# Mutations in an antibody Fv modelled against a Nostoc Knr4/Smi1-like protein

## The starting design

The starting design is an antibody Fv directed at a Knr4/Smi1-like domain-containing protein from an unclassified Nostoc. The structures, and every judgement that binding rises, falls or holds, are computed rather than measured.

Target sequence: MEFRKKFEMMTEKLQANRNVKIIKLAFNRQATEKELVMARNYANRELPTEVERFFREMNGFSMEWEHTIEAIKEDDDSDKGYINILPIQEIFRDWKNTTWFDTGDAEEYKGVLPMDFFIPEACAAFYQHPEQELQNTIYYHYFGEDLLNTRYTFLEYIDRLIEARGYFYWIHTLCNGFEENLTVEGFRRKMPLIFDDYNDHLFHPISAG

Starting Fv: VH: DVQLQESGPSLVKPSQTLSLTCSVTGDSVAGGLWSWIRKFPGNRLEYMGFVLYDGYTRYNPSLKSRISITRDTSKNQYYLDLNSVTTEDTATYYCANLGFGYWGQGTLVTVSA VL: DIVLTQSPATLSVTPGNSVSLSCRASQSVSYFLHWYQQKSHESPRLLIKYASRLLSGIPSRFSGSGSGTDFTLSINSVETEDFGMYFCQQRYDHYKTFGGGTKLEIK

The two are predicted to dock like this:
């Protein structure tokens, strides 16, 4: 299992890291064919091959960790990492009353399918507006406000997620316009202090062209 | 057809808690993102915070120690509590939702002895 | 803290003329800048999201431009129903700061 092993290697490195304490960790079982059929039926098509392969190996994953470096501790979420990849059959459904509402200007939010639901107010998501085709890129959604196309595919998102270890709001590094945001500045300052193998190369927005 | 309406006292004494209610019709408070905003004399607006579909809250850092936003899904209402008020908290208070696309009419609250 | 400075504080205009309202941020907010209108005795109304995206139902005489620190709301051929207060708001951080407003009034 290629994806399962990548996540196992990441968590083993975290467990061995003196600057990190894992608070929660769960590897989900494989998705069943019935669960994959439910997702295809909602999308009204086959899912991208890499997406189905991921969930056949691991039908979700959750982790919470915190760093233990006193010199940079803020005693809030900026000390932590969060990953919450939902099971495939929970992603591909109508998210009314979570990501969108009957209040008029939420039409674009109807397409949000939370995939990595890392905190209550925000997620990384697949995107499929009703009556349209599933998009092949990952979106960032801050509920009720931001909906941004990262322009990264699912595989590219997963590779970056593993390298970021789900650090608090790391996805902002993939979004145009966040370059001067305090979350991105914090990410770039703290990650090299927590992790000696930190690689900044992966964490930038794709230019609009 | 969603409507938001603020209610509560129009006069509050210094050091007391200001408590307001937003009543929502045409949609459910159990879903969505529900906010409070206030407008001071002189027309300055201040975002105060929100409560989310699951009860999660996030507040303007300038108010964090004094503010509480809660909800009651059985009454389809959400609430503002602002502790230890001073005359500088005199403002028109608005409830709003969904990135401030829908607002209540506003209620003036005067803080004075 | 991000401060939004709106200018002018008051703008007097004859209906039919065009106007531009300025909002300047003390530091970059990228394109995360919204515009609101508040008429007398009414609640604020969102006009424009993300500097230039006009909301559905807002007349096409309204437009927005800018990014970073300098933003403009333009009204082509002001109509009598356009008089009132106009506010900008940044959503780049959790403060969600509003500008001090511009009053658009009849000349």
């Amino acid at each position: 299992m290629e994806f399962r092993k990548k996540f196992e290697m990441m968590t083993e490195k975290l467990q061995a890291n003196r600057n990190v304490k894992i608070i929660k960790l769960a590897f989900n079982r494989q998705a069943t064919e019935k669960e994959l059929v439910m997702a295809r039926n909602y999308a009204n098509r086959e899912l991208p091959t890499e997406v189905e392969r991921f969930f056949r190996e691991m039908n979700g994953f959750s982790m919470e960790w915190e760093h233990t470096i006193e010199a940079i501790k803020e005693d809030d979420d900026s000390d932590k990492g969060y990953i919450n990849i939902l099971p495939i059959q929970e992603i591909f459904r109508d998210w009314k009353n979570t990501t969108w509402f009957d209040t008029g200007d939420a039409e674009e939010y109807k397409g949000v399918l939370p995939m990595d639901f890392f905190i209550p107010e925000a997620c990384a998501a697949f995107y499929q507006h009703p009556e349209q085709e599933l998009q092949n890129t990952i979106y960032y959604h801050y509920f009720g406000e931001d909906l941004l196309n990262t322009r990264y595919t699912f595989l590219e998102y997963i590779d970056r997620l593993i390298e970021a270890r789900g650090y608090f709001y790391w996805i902002h590094t993939l979004c145009n316009g966040f370059e001067e945001n305090l979350t991105v500045e914090g990410f770039r300052r703290k990650m090299p202090l927590i992790f000696d193998d930190y690689n900044d190369h992966l964490f930038h927005p794709i230019s609009a062209g | 057809d969603v409507q938001l309406q603020e209610s509560g006292p129009s006069l509050v004494k210094p050091s007391q808690t200001l408590s307001l209610t937003c009543s929502v019709t045409g949609d459910s408070v159990a879903g969505g993102l529900w906010s409070w905003i206030r407008k001071f004399p002189g027309n300055r607006l201040e975002y105060m915070g929100f409560v989310l579909y699951d009860g999660y809250t996030r507040y303007n850092p300038s108010l964090k120690s004094r503010i509480s936003i809660t909800r009651d899904t059985s009454k389809n209402q959400y609430y503002l509590d602002l502790n230890s008020v001073t005359t500088e908290d005199t403002a028109t208070y608005y409830c709003a939702n969904l990135g401030f696309g829908y607002w209540g009419q506003g209620t003036l609250v005067t803080v004075s002895a | 803290d991000i401060v939004l400075t709106q200018s002018p504080a008051t703008l007097s205009v004859t209906p039919g003329n065009s106007v531009s309202l300025s909002c300047r941020a003390s530091q970059s907010v990228s394109y995360f800048l919204h515009w609101y209108q508040q008429k007398s005795h009414e609640s604020p109304r969102l006009l424009i999201k993300y500097a230039s995206r006009l909301l559905s139902g807002i007349p096409s005489r309204f437009s927005g431009s800018g990014s970073g620190t300098d933003f403009t709301l333009s009204i082509n051929s002001v109509e009598t129903e356009d008089f009132g207060m106009y506010f900008c708001q940044q959503r780049y951080d959790h403060y969600k700061t509003f500008g001090g407003g511009t009053k658009l009034e009849i000349k």

Heavy- and light-chain residues carry the prefixes H: and L:, and target residues have none. Numbering is sequential along each chain and follows no antibody scheme.

The Fv sits on an acidic surface made largely of loops. CDR-H2 covers P120 and E121, while CDR-H3 reaches F101 and T103. The light chain meets the strand residues E145 and D146 and lays L:Y92 along the loop from G177 to N181. Each variant is made from, and compared with, the working design, meaning the best so far.

## L:D93→E

Lengthening L:D93 to glutamate in CDR-L3 gives a variant that scores above the starting design. The aspartate has no stable contact, whereas glutamate rests against L182 and hydrogen-bonds to its backbone. The extra methylene probably brings the same charged group within reach. L:E93 is carried forward.

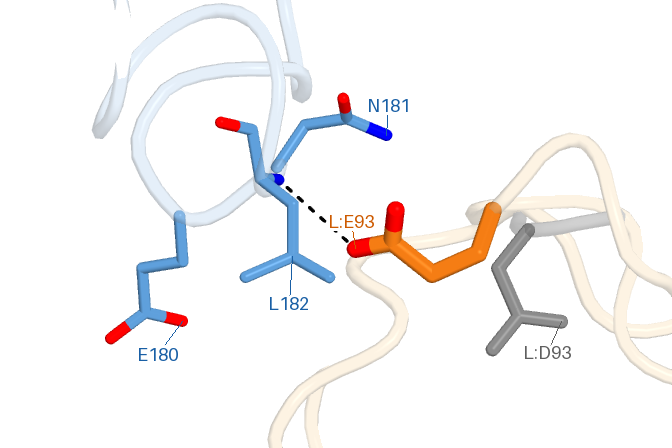
L:D93→E beside E180, N181 and L182, with the old side chain gray, the new one orange and target residues blue. In every panel, a dashed line is a polar contact in that particular model; the description keeps to bonds found in a majority of the models.

## H:D54→I and L:E93→K

Together these mutations score far below the working design. In CDR-H2, isoleucine sits against P120, which the aspartate only grazes, but neighbouring H:Y53 loses its hydrogen bond to that proline's backbone. L:K93 still touches L182 without bonding to it, plausibly because lysine cannot accept a hydrogen bond as glutamate does. Neither mutation can be blamed alone, and both are dropped.

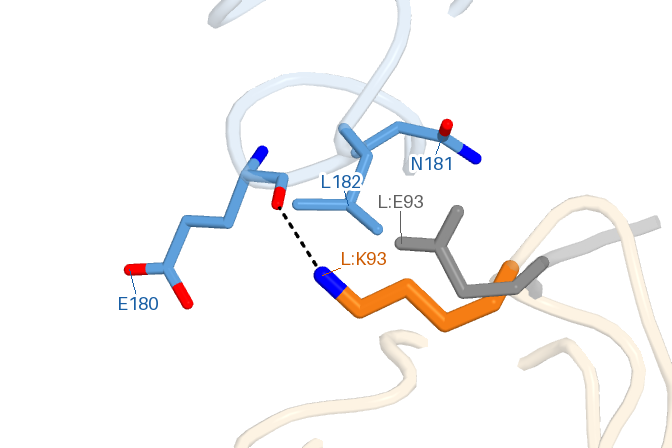
L:E93→K with target residues E180, N181 and L182.

## H:G32→R

Arginine in place of this CDR-H1 glycine scores far below the working design. Glycine scarcely meets F101, while arginine lies against it and hydrogen-bonds to T103, including its backbone. These added contacts do not explain the loss, and glycine stays.

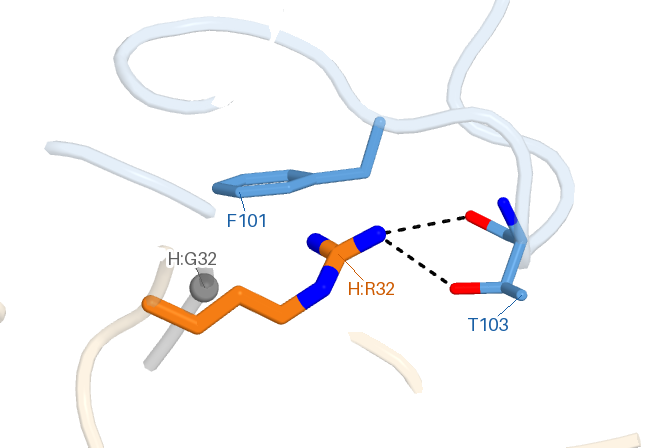
H:G32→R with target residues F101 and T103.

## H:L33→Q and L:Y50→K

This pair scores above the working design. In CDR-H1, leucine only brushes F101 and F143, whereas glutamine contacts F101 and hydrogen-bonds to the F143 backbone. In CDR-L2, lysine replaces the tyrosine's hydrogen bond to D146 with a salt bridge and bonds to the E145 backbone. A positive charge plausibly suits this acidic strand, although this variant cannot divide the credit. Both mutations join the working design.

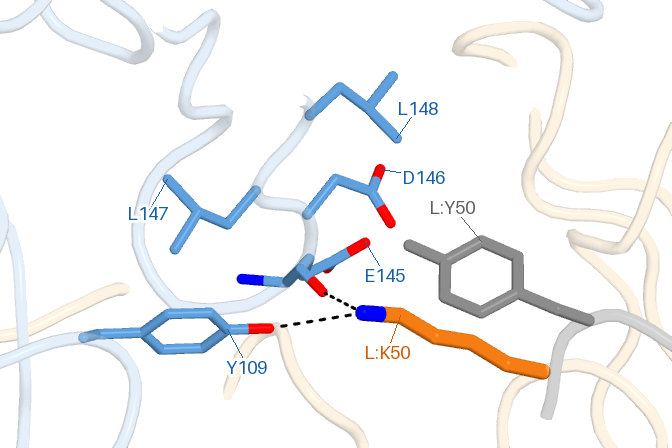
L:Y50→K with target residues Y109, E145, D146, L147 and L148.

## H:R58→M

With methionine at this CDR-H2 position, the variant scores far below the working design. The arginine forms a salt bridge with E121, which methionine hardly touches. A long, flexible side chain is apparently insufficient without the charge, so arginine is retained.

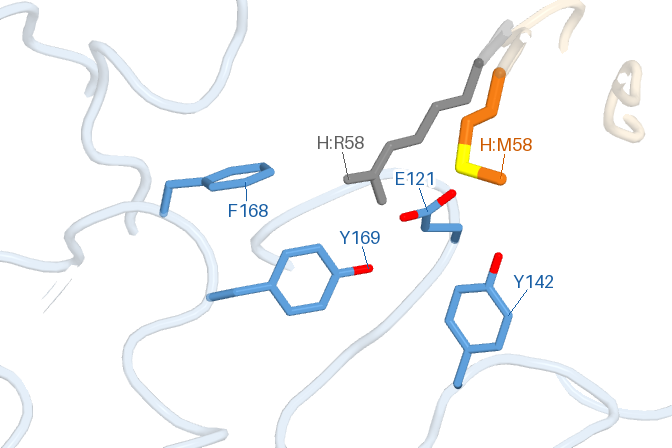
H:R58→M with target residues E121, Y142, F168 and Y169.

## H:Y53→W and L:S28→A

The combination scores below the working design. Tryptophan keeps the tyrosine's contact with T98 but loses its hydrogen bond to the P120 backbone. In CDR-L1, alanine preserves the serine's bond to E180, which uses the binder's main chain. The contacts thus point towards the tryptophan, without isolating it. Neither mutation is kept.

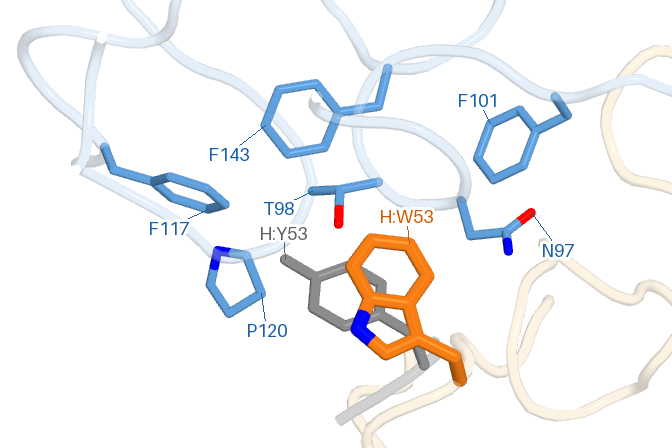
H:Y53→W with target residues N97, T98, F101, F117, P120 and F143.

## H:G32→D

Aspartate at H:32 scores about level with the working design. Glycine's main-chain hydrogen bond with N97 gives way to contact with F101 and a hydrogen bond to T103. Arginine reaches the same residues and fares much worse, so size or charge may matter more here than the contacts themselves. Glycine remains.

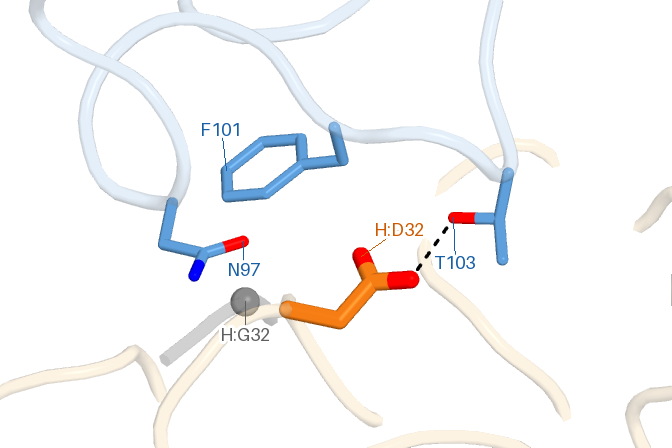
H:G32→D with target residues N97, F101 and T103.

## L:K50→Y

Restoring the original tyrosine scores below the working design. It hydrogen-bonds to D146 and the E145 backbone, but the lysine's salt bridge with D146 disappears, as does that between L:R91 and E145. Because H:Q33 is unchanged, this variant isolates a benefit of lysine, most likely its charge. L:K50 stays.

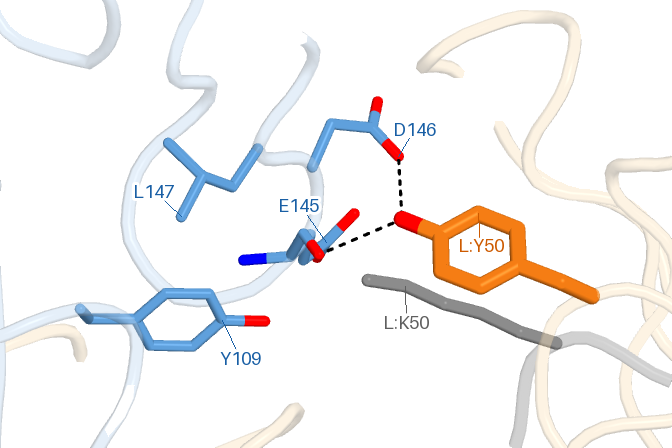
L:K50→Y with target residues Y109, E145, D146 and L147.

## L:Y92→N

Replacing this CDR-L3 tyrosine with asparagine leaves the variant scoring far below the working design. Tyrosine lies across G177, F178, E180 and N181 and hydrogen-bonds to the backbone of that loop. Asparagine engages only N181. A small amide seems unable to replace the ring's broad coverage, and tyrosine is kept.

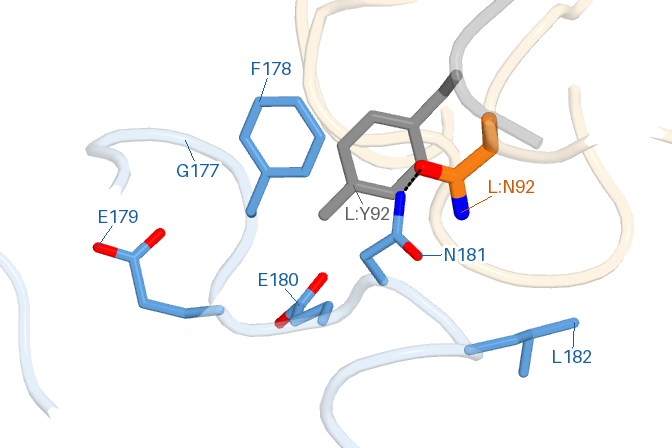
L:Y92→N with the target loop from G177 to L182.

## L:S30→P and L:K49→Y

These two mutations score far below the working design. Proline in CDR-L1 touches G177 just as serine does. The framework residue L:K49, however, gives up its salt bridge with D105 for a tyrosine with no lasting contact, and the bridges from L:K50 and L:R91 also vanish. Lost charge pairing is a plausible cause, though proline may also constrain its loop. Both are discarded.

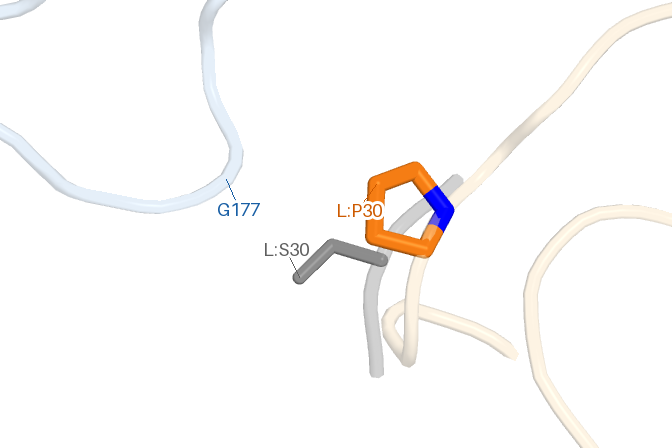
L:S30→P with target residue G177.

## H:G31→I

Isoleucine at this CDR-H1 position scores above the working design. Where glycine only skims N97, the branched side chain settles against N97 and F101. Nearby, H:L98 gains contact with F101 and G144, while H:Q33 leaves F101 and F143 to hydrogen-bond with Y142. Better nonpolar packing around F101 probably accounts for the gain. H:I31 is carried forward.

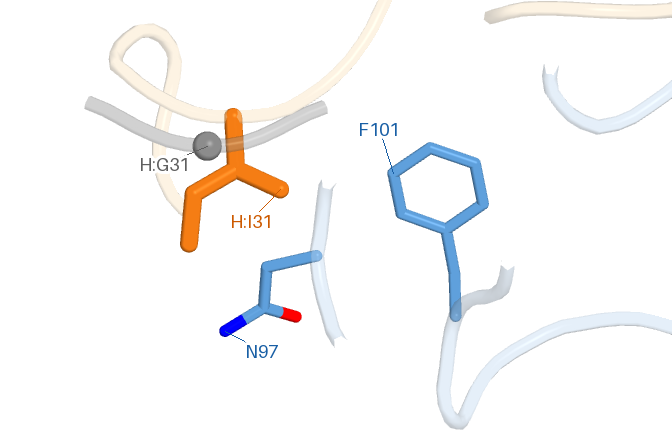
H:G31→I with target residues N97 and F101.

## L:S28→N and L:E93→N

The double asparagine variant scores far below the working design. L:N28 touches E180 but lacks the serine's main-chain hydrogen bond. L:N93 keeps contact with L182 while losing the glutamate's backbone bond there and its contact with N181. Either mutation could loosen the hold on this loop, and neither is adopted.

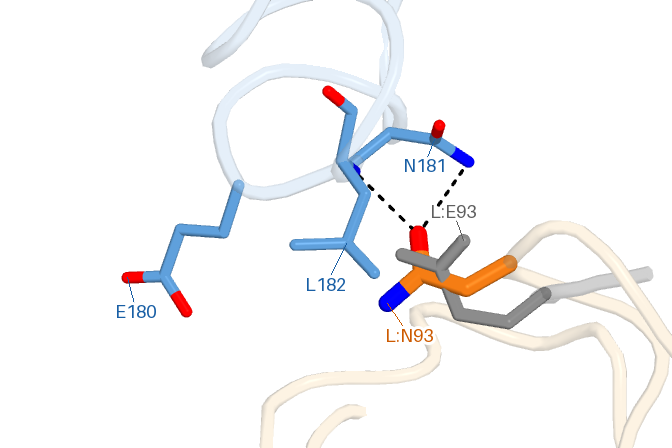
L:E93→N with target residues E180, N181 and L182.

## L:E93→S

Serine alone at L:93 scores far below the working design. The glutamate's contacts with N181 and L182 disappear, and serine finds no stable partner. Taken with the aspartate, lysine and asparagine designs, this suggests a need for both reach and a hydrogen-bond acceptor. Glutamate remains.

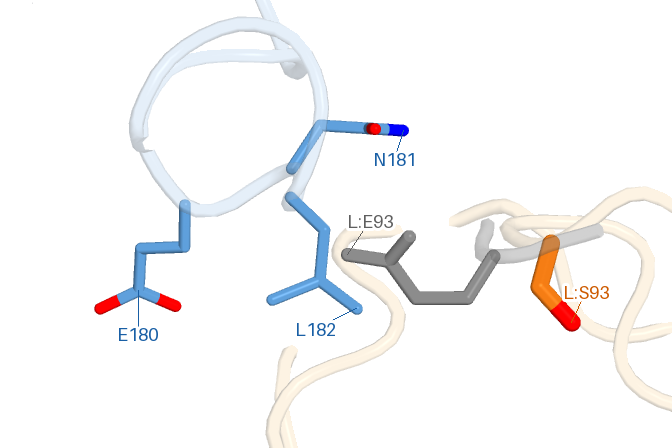
L:E93→S with target residues E180, N181 and L182.

## H:Y53→F and L:K50→Y

This pairing scores far below the working design. Phenylalanine, lacking a hydroxyl, loses the bond to the P120 backbone and only grazes T98. L:Y50 keeps the bond to the E145 backbone but forfeits the lysine's bond to Y109, and its link to D146 is reduced to a hydrogen bond. The same reversion costs less on its own, hinting that the H:Y53 hydroxyl matters too, although the backgrounds differ. Both mutations are set aside.

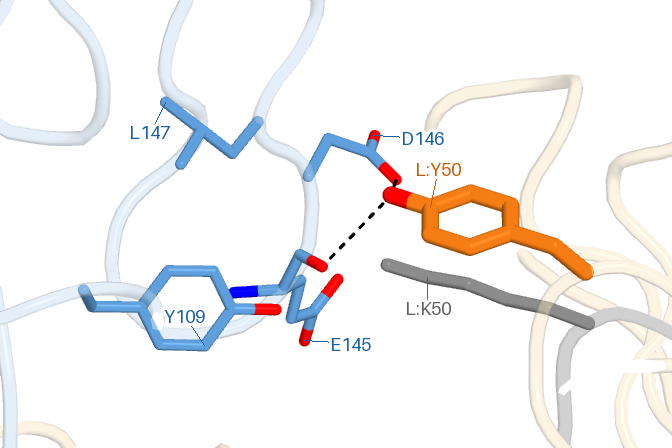
L:K50→Y with target residues Y109, E145, D146 and L147.

## The final design

The best design overall carries H:G31→I, H:L33→Q, L:Y50→K and L:D93→E. It scores far above the starting design, and its interface is predicted with confidence.

Final Fv: VH: DVQLQESGPSLVKPSQTLSLTCSVTGDSVAIGQWSWIRKFPGNRLEYMGFVLYDGYTRYNPSLKSRISITRDTSKNQYYLDLNSVTTEDTATYYCANLGFGYWGQGTLVTVSA VL: DIVLTQSPATLSVTPGNSVSLSCRASQSVSYFLHWYQQKSHESPRLLIKKASRLLSGIPSRFSGSGSGTDFTLSINSVETEDFGMYFCQQRYEHYKTFGGGTKLEIK

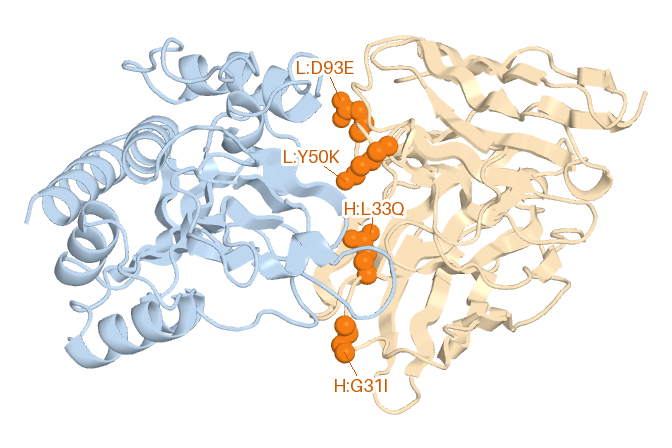
The whole final complex, with the target pale blue, the binder pale orange and side chains that differ from the start as orange spheres.

## What the target wants from a binder

The predictions favor positive side chains opposite the target's acidic residues, most clearly H:R58 at E121 and L:K50 at D146. L:K49, L:R53 and L:R91 extend the pattern to D105, E108 and E145, although none is tested alone. The loop from G177 to L182 favors the broad ring of L:Y92 and the long, acidic side chain of L:E93. Beside F101, nonpolar isoleucine at H:31 is preferred to glycine. Tyrosine at H:53 appears suited to bonding with the P120 backbone, while the separate value of H:Q33 is unresolved.

The same predictions argue against removing the charges at H:58 and L:50, shrinking L:92 or L:93, or placing arginine at H:32, where added contacts come with weaker predicted binding.